# Binder Chemistry at the Exposed Strand of a Bacterial Acyl-CoA Thioesterase

## The site and the starting design

A tryptophan lies at the surface of this target, an acyl-CoA thioesterase from a Deltaproteobacteria bacterium, just ahead of a helix and within reach of a strand whose backbone is free to pair. Enzymes of this family cleave the thioester bond of acyl-CoA molecules. The binder is a minibinder of 82 residues.

Target sequence: MSQSSLHRCEVELVVPFHDVDAMQVVWHGHYLKYFEIARALLFDQAGIDLYKYHAESGYLFPVVRTSIKHIHPLRYRDRFVCAARVAELRRKIVVDFEIRLAEGGTLCARGRTEQVAIRSHDFKLELAVPDYIRRAMGGGDDN

Starting binder sequence: DEEIDITFEGEPNTEEVLQYVEQFLRKPDISGDDVREILEDVESILKSLPPVFIQRFKLSLRFGEDDEFWVDIEIVPLDPDD

This is the structural model for those sequences.
Amino acid sequence: MSQSSLHRCEVELVVPFHDVDAMQVVWHGHYLKYFEIARALLFDQAGIDLYKYHAESGYLFPVVRTSIKHIHPLRYRDRFVCAARVAELRRKIVVDFEIRLAEGGTLCARGRTEQVAIRSHDFKLELAVPDYIRRAMGGGDDN
Amino acid sequence: DEEIDITFEGEPNTEEVLQYVEQFLRKPDISGDDVREILEDVESILKSLPPVFIQRFKLSLRFGEDDEFWVDIEIVPLDPDD
């Protein structure tokens, strides 16, 4: 049985100097930035560039909800893995995230983002995620 | 656990969000950098949306066991089916 119905990716990152406070302990809401990097890779792997799709289709995909649970702080120069996984693609694009230290696998954060589709010229909310996106990221006929 | 919620009708005034967040994040373990981070996240979400799209803006903060806390930022869009 194929596992193509759920897309997942990981990206390894290093906490940069600008993300640390004076105590050298990085606790940062920069997790949204890290999530954005992983989410872009998730779309790229499915062959979707939401910016290019906007130019071709007239849709925008704003984030309308973010949730972050902060569990263990990241520190300067920590290497970590940000994992992103598609959780839902019907009415919203829902992506779940985990951040773990690369060494040891300590869970640092969990997150979720929700995006909706709106028409760019009149900002009308669409009732469903466009078919192109659902097919590319949801695995299509392998359901 | 403590849970603190605030809701704004329409697009929130950034100064009001700051004042509210600062009052609730003055616990000994929360820094000014933490407040700034939350505000940057709020601003990032708001920049991606036209103001007329926002029916309500919700910010929820939840404090769990010693080192854990949760931040939830939600835009309730104008829905013509409401």
């Amino acid at each position: 049985m194929s596992q193509s119905s759920l897309h997942r990716c990981e990206v390894e990152l290093v906490v940069p100097f600008h993300d640390v406070d004076a105590m050298q302990v990085v606790w940062h809401g920069h997790y949204l930035k890290y999530f954005e990097i992983a989410r872009a890779l998730l779309f790229d792997q499915a062959g979707i560039d939401l910016y290019k799709y906007h130019a071709e289709s007239g849709y925008l995909f704003p984030v309308v909800r973010t949730s972050i649970k902060h569990i263990h702080p990241l520190r300067y120069r920590d290497r970590f893995v940000c994992a992103a996984r598609v959780a839902e693609l019907r009415r919203k694009i829902v992506v779940d995230f985990e951040i773990r230290l690369a060494e040891g696998g300590t869970l640092c954060a969990r997150g979720r983002t929700e995006q909706v589709a709106i028409r760019s010229h009149d900002f009308k909310l669409e009732l469903a995620v466009p078919d192109y996106i659902r097919r590319a990221m949801g695995g299509g006929d392998d359901n | 656990d403590e849970e603190i919620d605030i809701t704004f009708e329409g697009e929130p005034n950034t100064e009001e969000v700051l004042q509210y967040v600062e009052q609730f994040l003055r616990k000994p373990d929360i820094s000014g950098d933490d407040v700034r981070e939350i505000l940057e996240d709020v601003e990032s979400i708001l920049k991606s949306l036209p103001p007329v799209f926002i029916q309500r803006f919700k910010l929820s903060l939840r404090f769990g066991e010693d080192d854990e806390f949760w931040v939830d930022i939600e835009i309730v869009p104008l829905d013509p089916d409401d």

The tryptophan is Trp27. The neighbouring strand runs from Val64 to His70 and carries two basic residues, Arg65 and Lys69. The binder lays its own strand 3 alongside: the backbones of Phe69, Val71, Ile73 and Ile75 hydrogen-bond to those of the target's His70, Ile68, Thr66 and Val64. Between them, Glu68 and Asp72 form salt bridges with the target's Lys69 and Arg65. Helix 2 of the binder crosses Trp27, His28 and Leu32, and the loop after it places Pro50 and Phe53 on a nonpolar patch that includes the target's Phe123.

Nothing here has been tested at the bench: the structures and the effects on binding are all model predictions. Each variant is compared with the reference, the best design so far. A variant predicted to bind better becomes the new reference; otherwise the reference stands.

## The Phe53 loop and strand 3

The first variant combines F53L, in the loop after helix 2, with E74V, on strand 3. The pair is predicted to be strongly harmful. In the reference, Phe53 packs against the target's Val64, Ile118 and Leu125, while Glu74 lies along Arg65. The model settles on no reliable pose for the variant, so its new contacts cannot be read. Leucine is smaller than phenylalanine and valine has no charge to offer Arg65; either loss may contribute, and the pair does not separate them.

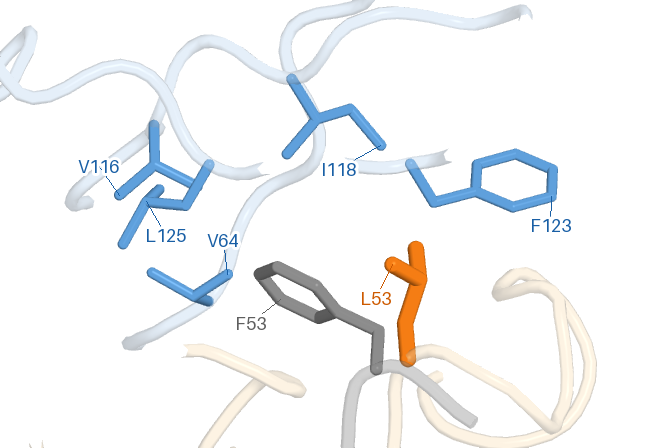
F53L in close-up, with the old side chain in gray, the new one in orange and the target's Val64, Val116, Ile118, Phe123 and Leu125 in blue. Here and below, any dashes link polar atoms that lie close in one sampled model; the text counts only contacts that most of the models share.

The next variant carries V71L and E74R, both on strand 3. Predicted affinity decreases greatly. Val71 pairs through its backbone with the target's Ile68, and Glu74 again lies on Arg65. The variant's pose is too uncertain to interpret. Arginine at 74 would set a positive charge beside the positive Arg65, a plausible source of trouble, though V71L could share the blame.

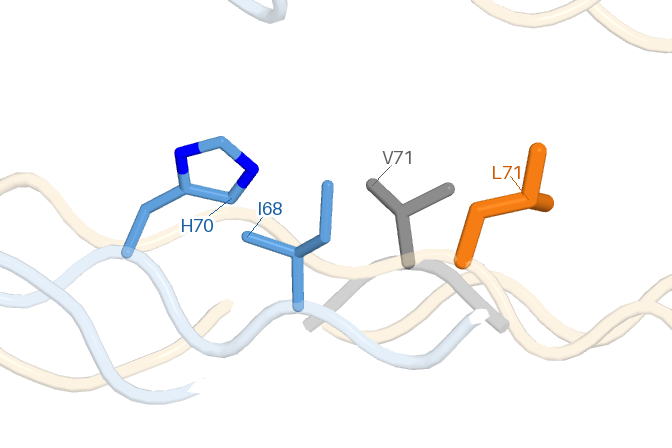
V71L, laid onto the earlier design's pose, near the target's Ile68 and His70.

E68L changes a single residue near the start of strand 3. It is expected to reduce affinity severely. Glu68 forms a salt bridge with the target's Lys69 and packs on Ile71. No trustworthy pose emerges with leucine, but a greasy side chain offers Lys69 neither a charge nor a polar group, which probably matters here.

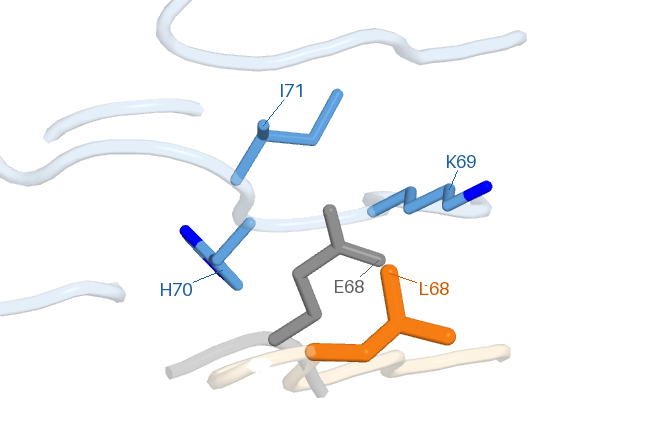
E68L in close-up, with the target's Lys69, His70 and Ile71.

## Helix 2 and the polar face of the strand

D41N, on helix 2, is joined by D72L, on strand 3. Together they are predicted to be harmful, by a clear but not extreme margin. Asp41 packs on the target's Leu32; Asn41 instead rests on Gly29 and hydrogen-bonds to its backbone. Asp72 has a salt bridge with Arg65 and a hydrogen bond to Ser67, whereas Leu72 only packs against those two residues. The likeliest cost is the lost charge pairing at 72, although the variant cannot clear D41N.

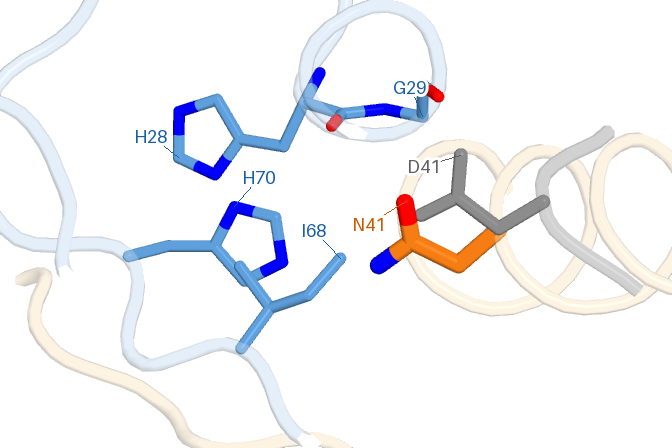
D41N in the new pose, with the old binder laid onto it and the target's His28, Gly29, Ile68 and His70 drawn.

E68I returns to the strand position facing the target's Lys69. Predicted affinity falls steeply. The salt bridge with Lys69 and the packing on Ile71 belong to the glutamate of the reference; for isoleucine the model gives no dependable arrangement. Like leucine, isoleucine is nonpolar and cannot answer the lysine's charge.

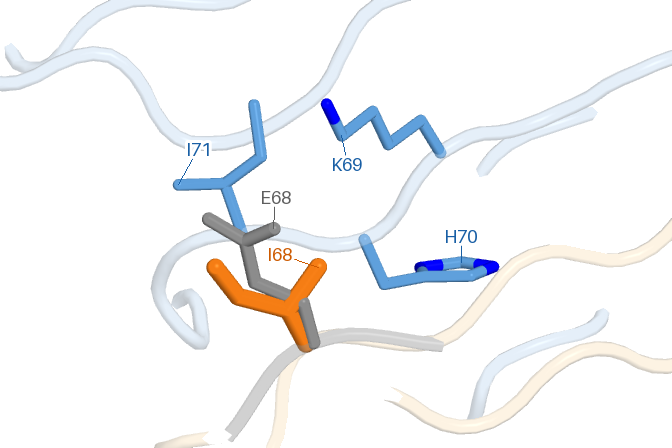
E68I in close-up, beside the target's Lys69, His70 and Ile71.

D72W and I73S alter neighbouring residues in the middle of strand 3. The double mutation is predicted to be very harmful. Asp72 holds the target's Arg65 and Ser67 through polar contacts, and Ile73 pairs by its backbone with Thr66. The variant has no pose firm enough to show what replaces them. Tryptophan is large and uncharged, so the loss of the acid opposite Arg65 is a reasonable suspect, but I73S is not tested separately.

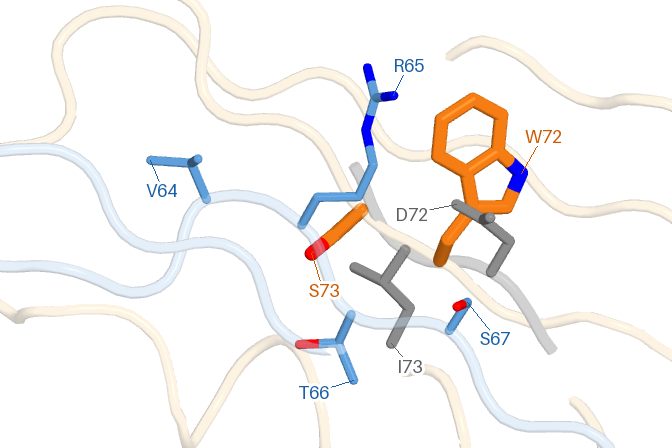
D72W and I73S in close-up, with the target's Val64, Arg65, Thr66 and Ser67.

E68R reverses the charge at the strand position beside the target's Lys69. Affinity is predicted to drop heavily. In place of a salt bridge, the mutation brings a positive side chain towards a positive one, and repulsion is the natural inference. The predicted pose is again too unsure to confirm it.

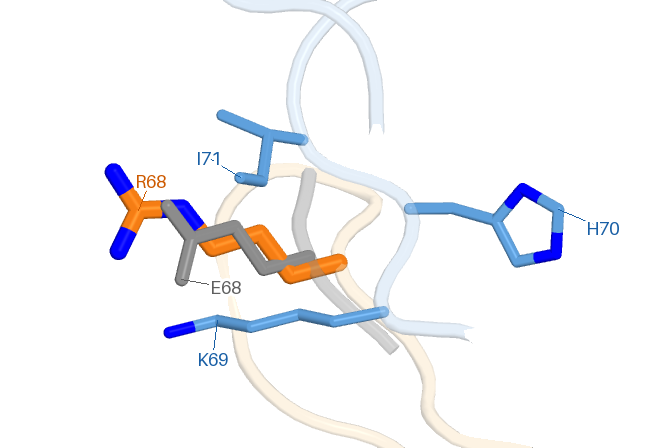
E68R in close-up, with the target's Lys69, His70 and Ile71.

## Helix 2 and the loops beside it

E40D shortens an acidic side chain on helix 2. It is expected to enhance affinity, and the variant becomes the new reference. Glu40 has no lasting contact with the target, and Asp40 makes only a faint one with Gly29. Elsewhere, Phe53 of the binder leaves the target's Val64 and Ile118 and packs on Phe123. These contacts do not explain the gain: the charge is unchanged, and the mutated residue itself does little at the interface.

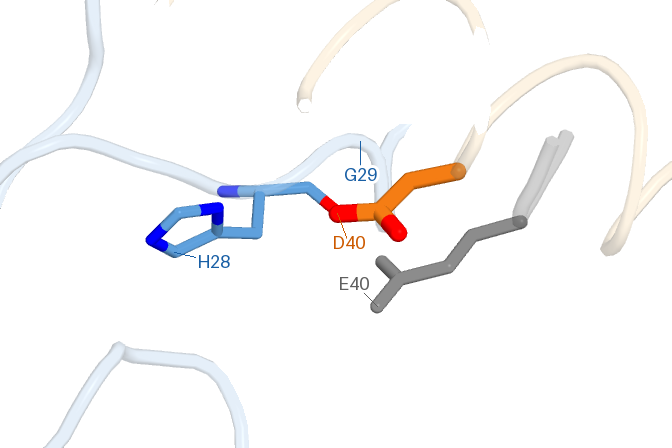
E40D in the new pose, with the old binder laid onto it, near the target's His28 and Gly29.

From here on, the reference carries Asp40. The next variant adds I45L, on helix 2, and E74R, on strand 3. Predicted affinity decreases greatly. Ile45 packs on the target's Thr66 and Glu74 on Arg65; what the new residues touch is left unresolved. Leucine is close to isoleucine in size and polarity, so the like charges of Arg74 and Arg65 seem the more probable problem, yet the two mutations remain entangled.

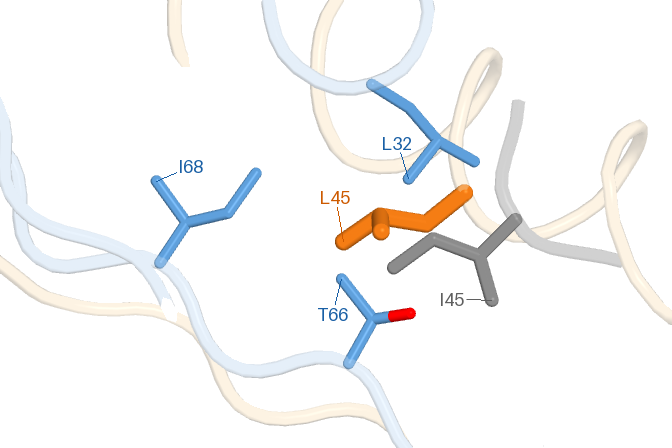
I45L in close-up, with the target's Leu32, Thr66 and Ile68.

P12K lies in a binder loop away from the target. It is nevertheless predicted to be strongly harmful. Neither proline nor lysine at 12 has a steady contact across the interface. The visible change is at a distance: Val52 of the binder takes up packing on the target's Phe123, and Phe53 gives it up. That exchange alone does not account for so large a loss.

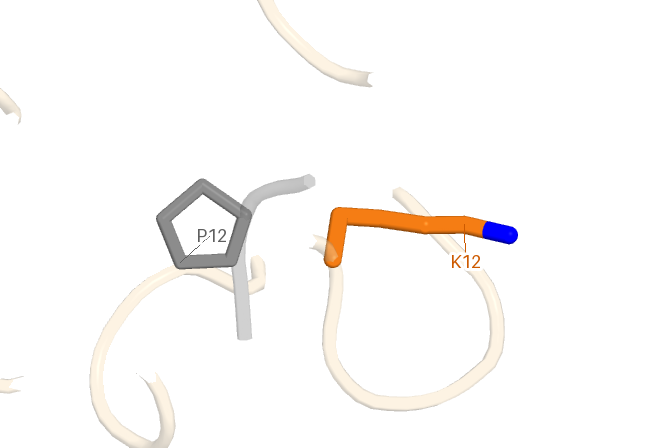
P12K in the new pose, with the old binder laid onto it and no target residue close enough to be drawn.

## Asp72 and the Pro50 turn

D72S tests the strand position opposite the target's Arg65 by itself. Affinity is expected to fall sharply. Asp72 forms a salt bridge with Arg65 and packs on both Arg65 and Ser67. Serine is polar but small and uncharged, so it cannot replace that salt bridge. This fits the poor predictions for leucine and tryptophan here, even though the variant's own pose is not reliable.

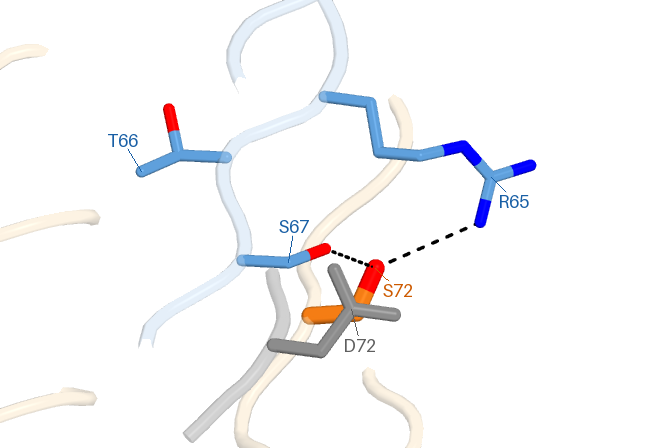
D72S in close-up, with the target's Arg65, Thr66 and Ser67.

P50A trims the proline in the loop that follows helix 2. The mutation is predicted to be very harmful. Pro50 packs on the target's Pro62 in the reference; Ala50 has no steady contact, the binder shifts in its pose, and Phe53 comes away from the target's Phe123. Lost nonpolar contact is the probable cost.

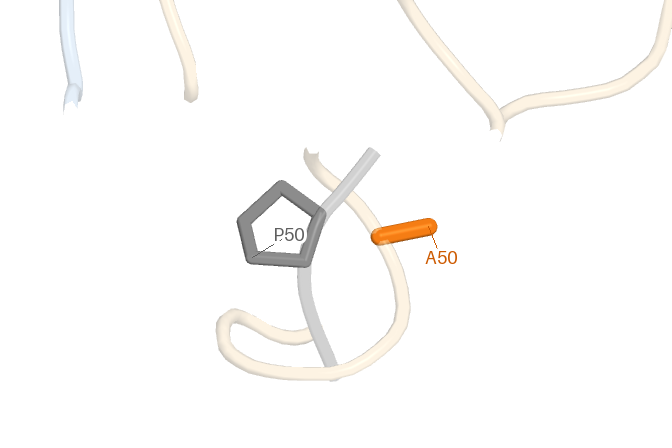
P50A in the new pose, with the old binder laid onto it and no target residue close enough to be drawn.

P50I, in the same loop, is combined with E68Q, on strand 3. Predicted affinity decreases, though less drastically than for P50A. Ile50 loses the packing on the target's Pro62. Gln68 still packs on Lys69 and Ile71 but gives up the salt bridge, while Asp41 of the binder gains a hydrogen bond to His28. The two losses together plausibly outweigh that one gain.

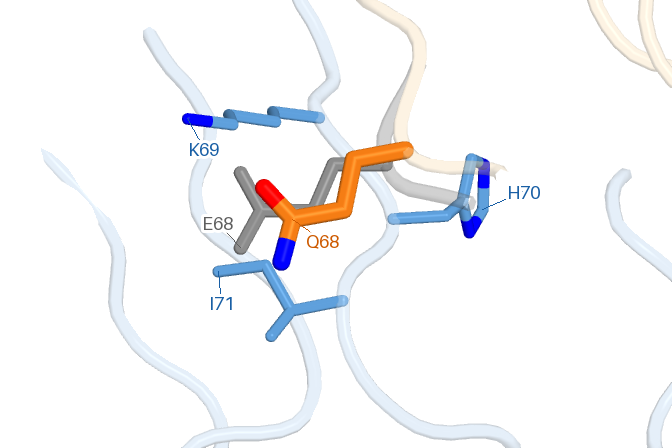
E68Q in close-up, with the target's Lys69, His70 and Ile71.

P50I also appears alone, with Glu68 restored. It is predicted to be severely harmful, more so than the pair just described. The contact with the target's Pro62 is lost again, and the hydrogen bond from Asp41 to His28 appears again. Isoleucine is nonpolar and no smaller than proline, so bulk and greasiness are evidently not enough at 50. The comparison also suggests that glutamine at 68 softens the damage in this setting; the contacts do not show why.

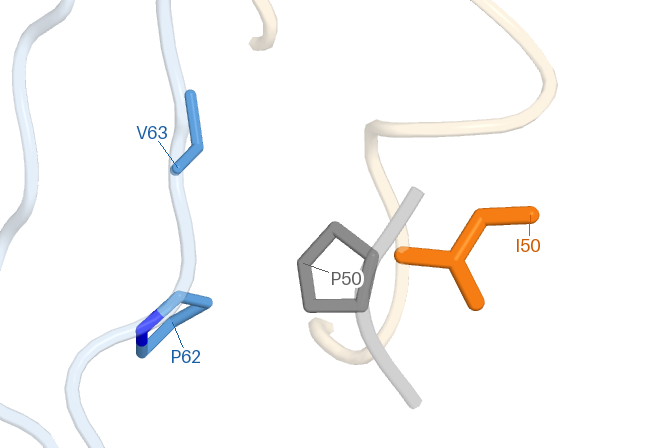
P50I in close-up, with the target's Pro62 and Val63.

## Strand 3, the C-terminal loop and the end of helix 2

V71M, on strand 3, is paired with D81R, near the binder's C-terminus. Affinity is predicted to drop heavily. Met71 keeps the backbone hydrogen bond to the target's Ile68, so the strand pairing survives there. Asp81 has a slight contact with the target's Lys124, which Arg81 loses. An unfavourable meeting of positive charges may play a part, but so small a contact hardly explains the whole effect, and V71M is not excluded.

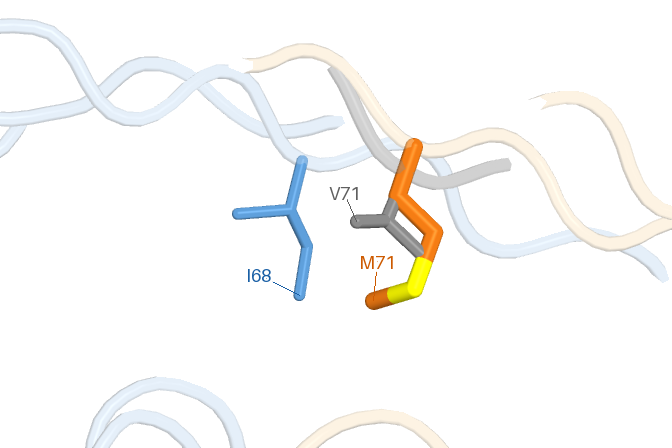
V71M in close-up, with the target's Ile68.

S48F places an aromatic ring near the end of helix 2. It is expected to reduce affinity severely. Ser48 only grazes the target's Glu36. Phenylalanine is far bulkier and nonpolar, and probably fits poorly in a space that suits a small polar residue, though the uncertain pose leaves this unconfirmed.

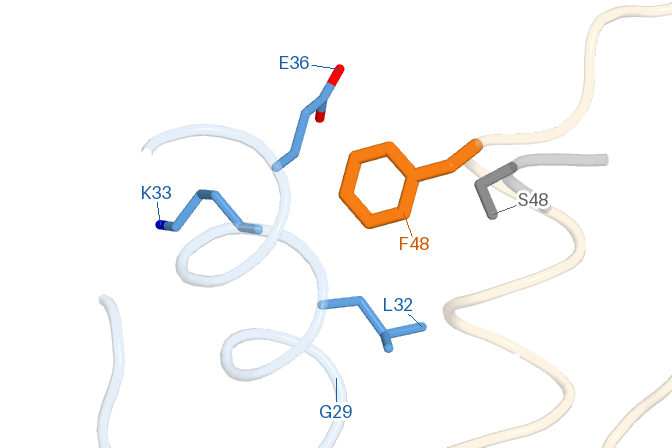
S48F in close-up, with the target's Gly29, Leu32, Lys33 and Glu36.

E68R is tried again, now in the reference that carries Asp40. Predicted affinity once more falls steeply. Glu68 still forms its salt bridge with the target's Lys69 and packs on Ile71, and the arginine has no well-defined pose. Like charges remain the simplest explanation, in this background as in the earlier one.

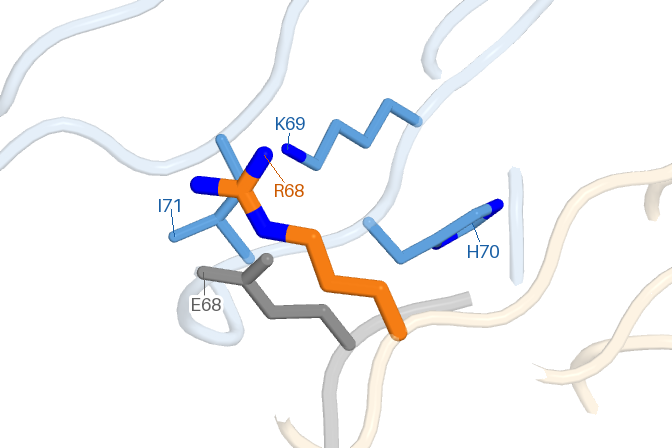
E68R, laid onto the earlier design's pose, with the target's Lys69, His70 and Ile71.

## The face of helix 2

E37M and I45Q both lie on helix 2. Together they are predicted to be helpful, and both are carried into the reference. Glu37 packs on the target's His28; Met37 packs on His28 and Trp27. Ile45 packs on Thr66, whereas Gln45 packs on Val64 and its side chain hydrogen-bonds to the backbone of Val63. Trp70 of the binder also gains a hydrogen bond to Ser67. A nonpolar side chain against Trp27 and a polar one beside exposed backbone both make chemical sense, but their shares of the gain are unknown.

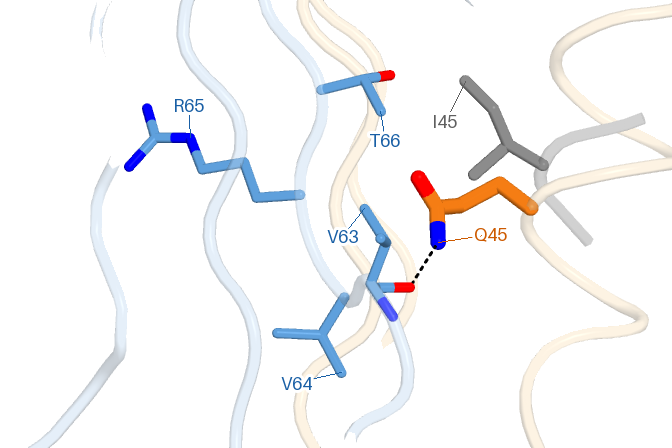
I45Q in the new pose, with the old binder laid onto it and the target's Val63, Val64, Arg65 and Thr66 drawn.

## The final design and what the target wants

The last reference is the best design overall. It differs from the start by E40D, E37M and I45Q, and its predicted affinity is much higher.

Final binder sequence: DEEIDITFEGEPNTEEVLQYVEQFLRKPDISGDDVRMILDDVESQLKSLPPVFIQRFKLSLRFGEDDEFWVDIEIVPLDPDD

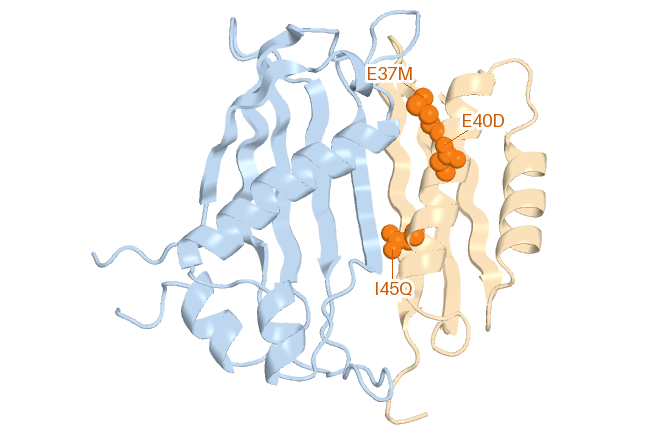
The whole final complex, with the target in pale blue, the binder in pale orange and the side chains that differ from the start as orange spheres.

The predictions favor a binder strand that pairs by its backbone with the target's Val64 to His70 and sets acids among its basic residues. Position 72 gives the firmest lesson: aspartate opposite Arg65 is favored, and serine alone is predicted to cost a great deal. At 68, beside Lys69, glutamate is favored over leucine, isoleucine and arginine; glutamine is less clear, since it appears only with P50I. Glutamate at 74 also looks sensible near Arg65, but its replacements always come with a second mutation.

In the loop, proline is favored at 50 over both alanine and isoleucine. Phenylalanine at 53 packs on the target's Phe123 in the final model, though its one replacement is not isolated. On helix 2, the predictions favor a nonpolar residue at 37 against Trp27 and His28, with a polar one at 45 reaching the backbone of Val63, a pair supported only jointly. Position 48 calls for something small and polar: in the final model, the side chain of Ser48 also hydrogen-bonds to the backbone of Val63.

What to avoid follows from this: positive charge beside Lys69 and probably beside Arg65, greasy replacements for the strand's acids, and bulk at 48. Two cautions remain. P12K shows that a residue far from the target can still be predicted to matter, and Asp33 of the binder still lies near the target's Asp21, a pairing of like charges that no variant examines.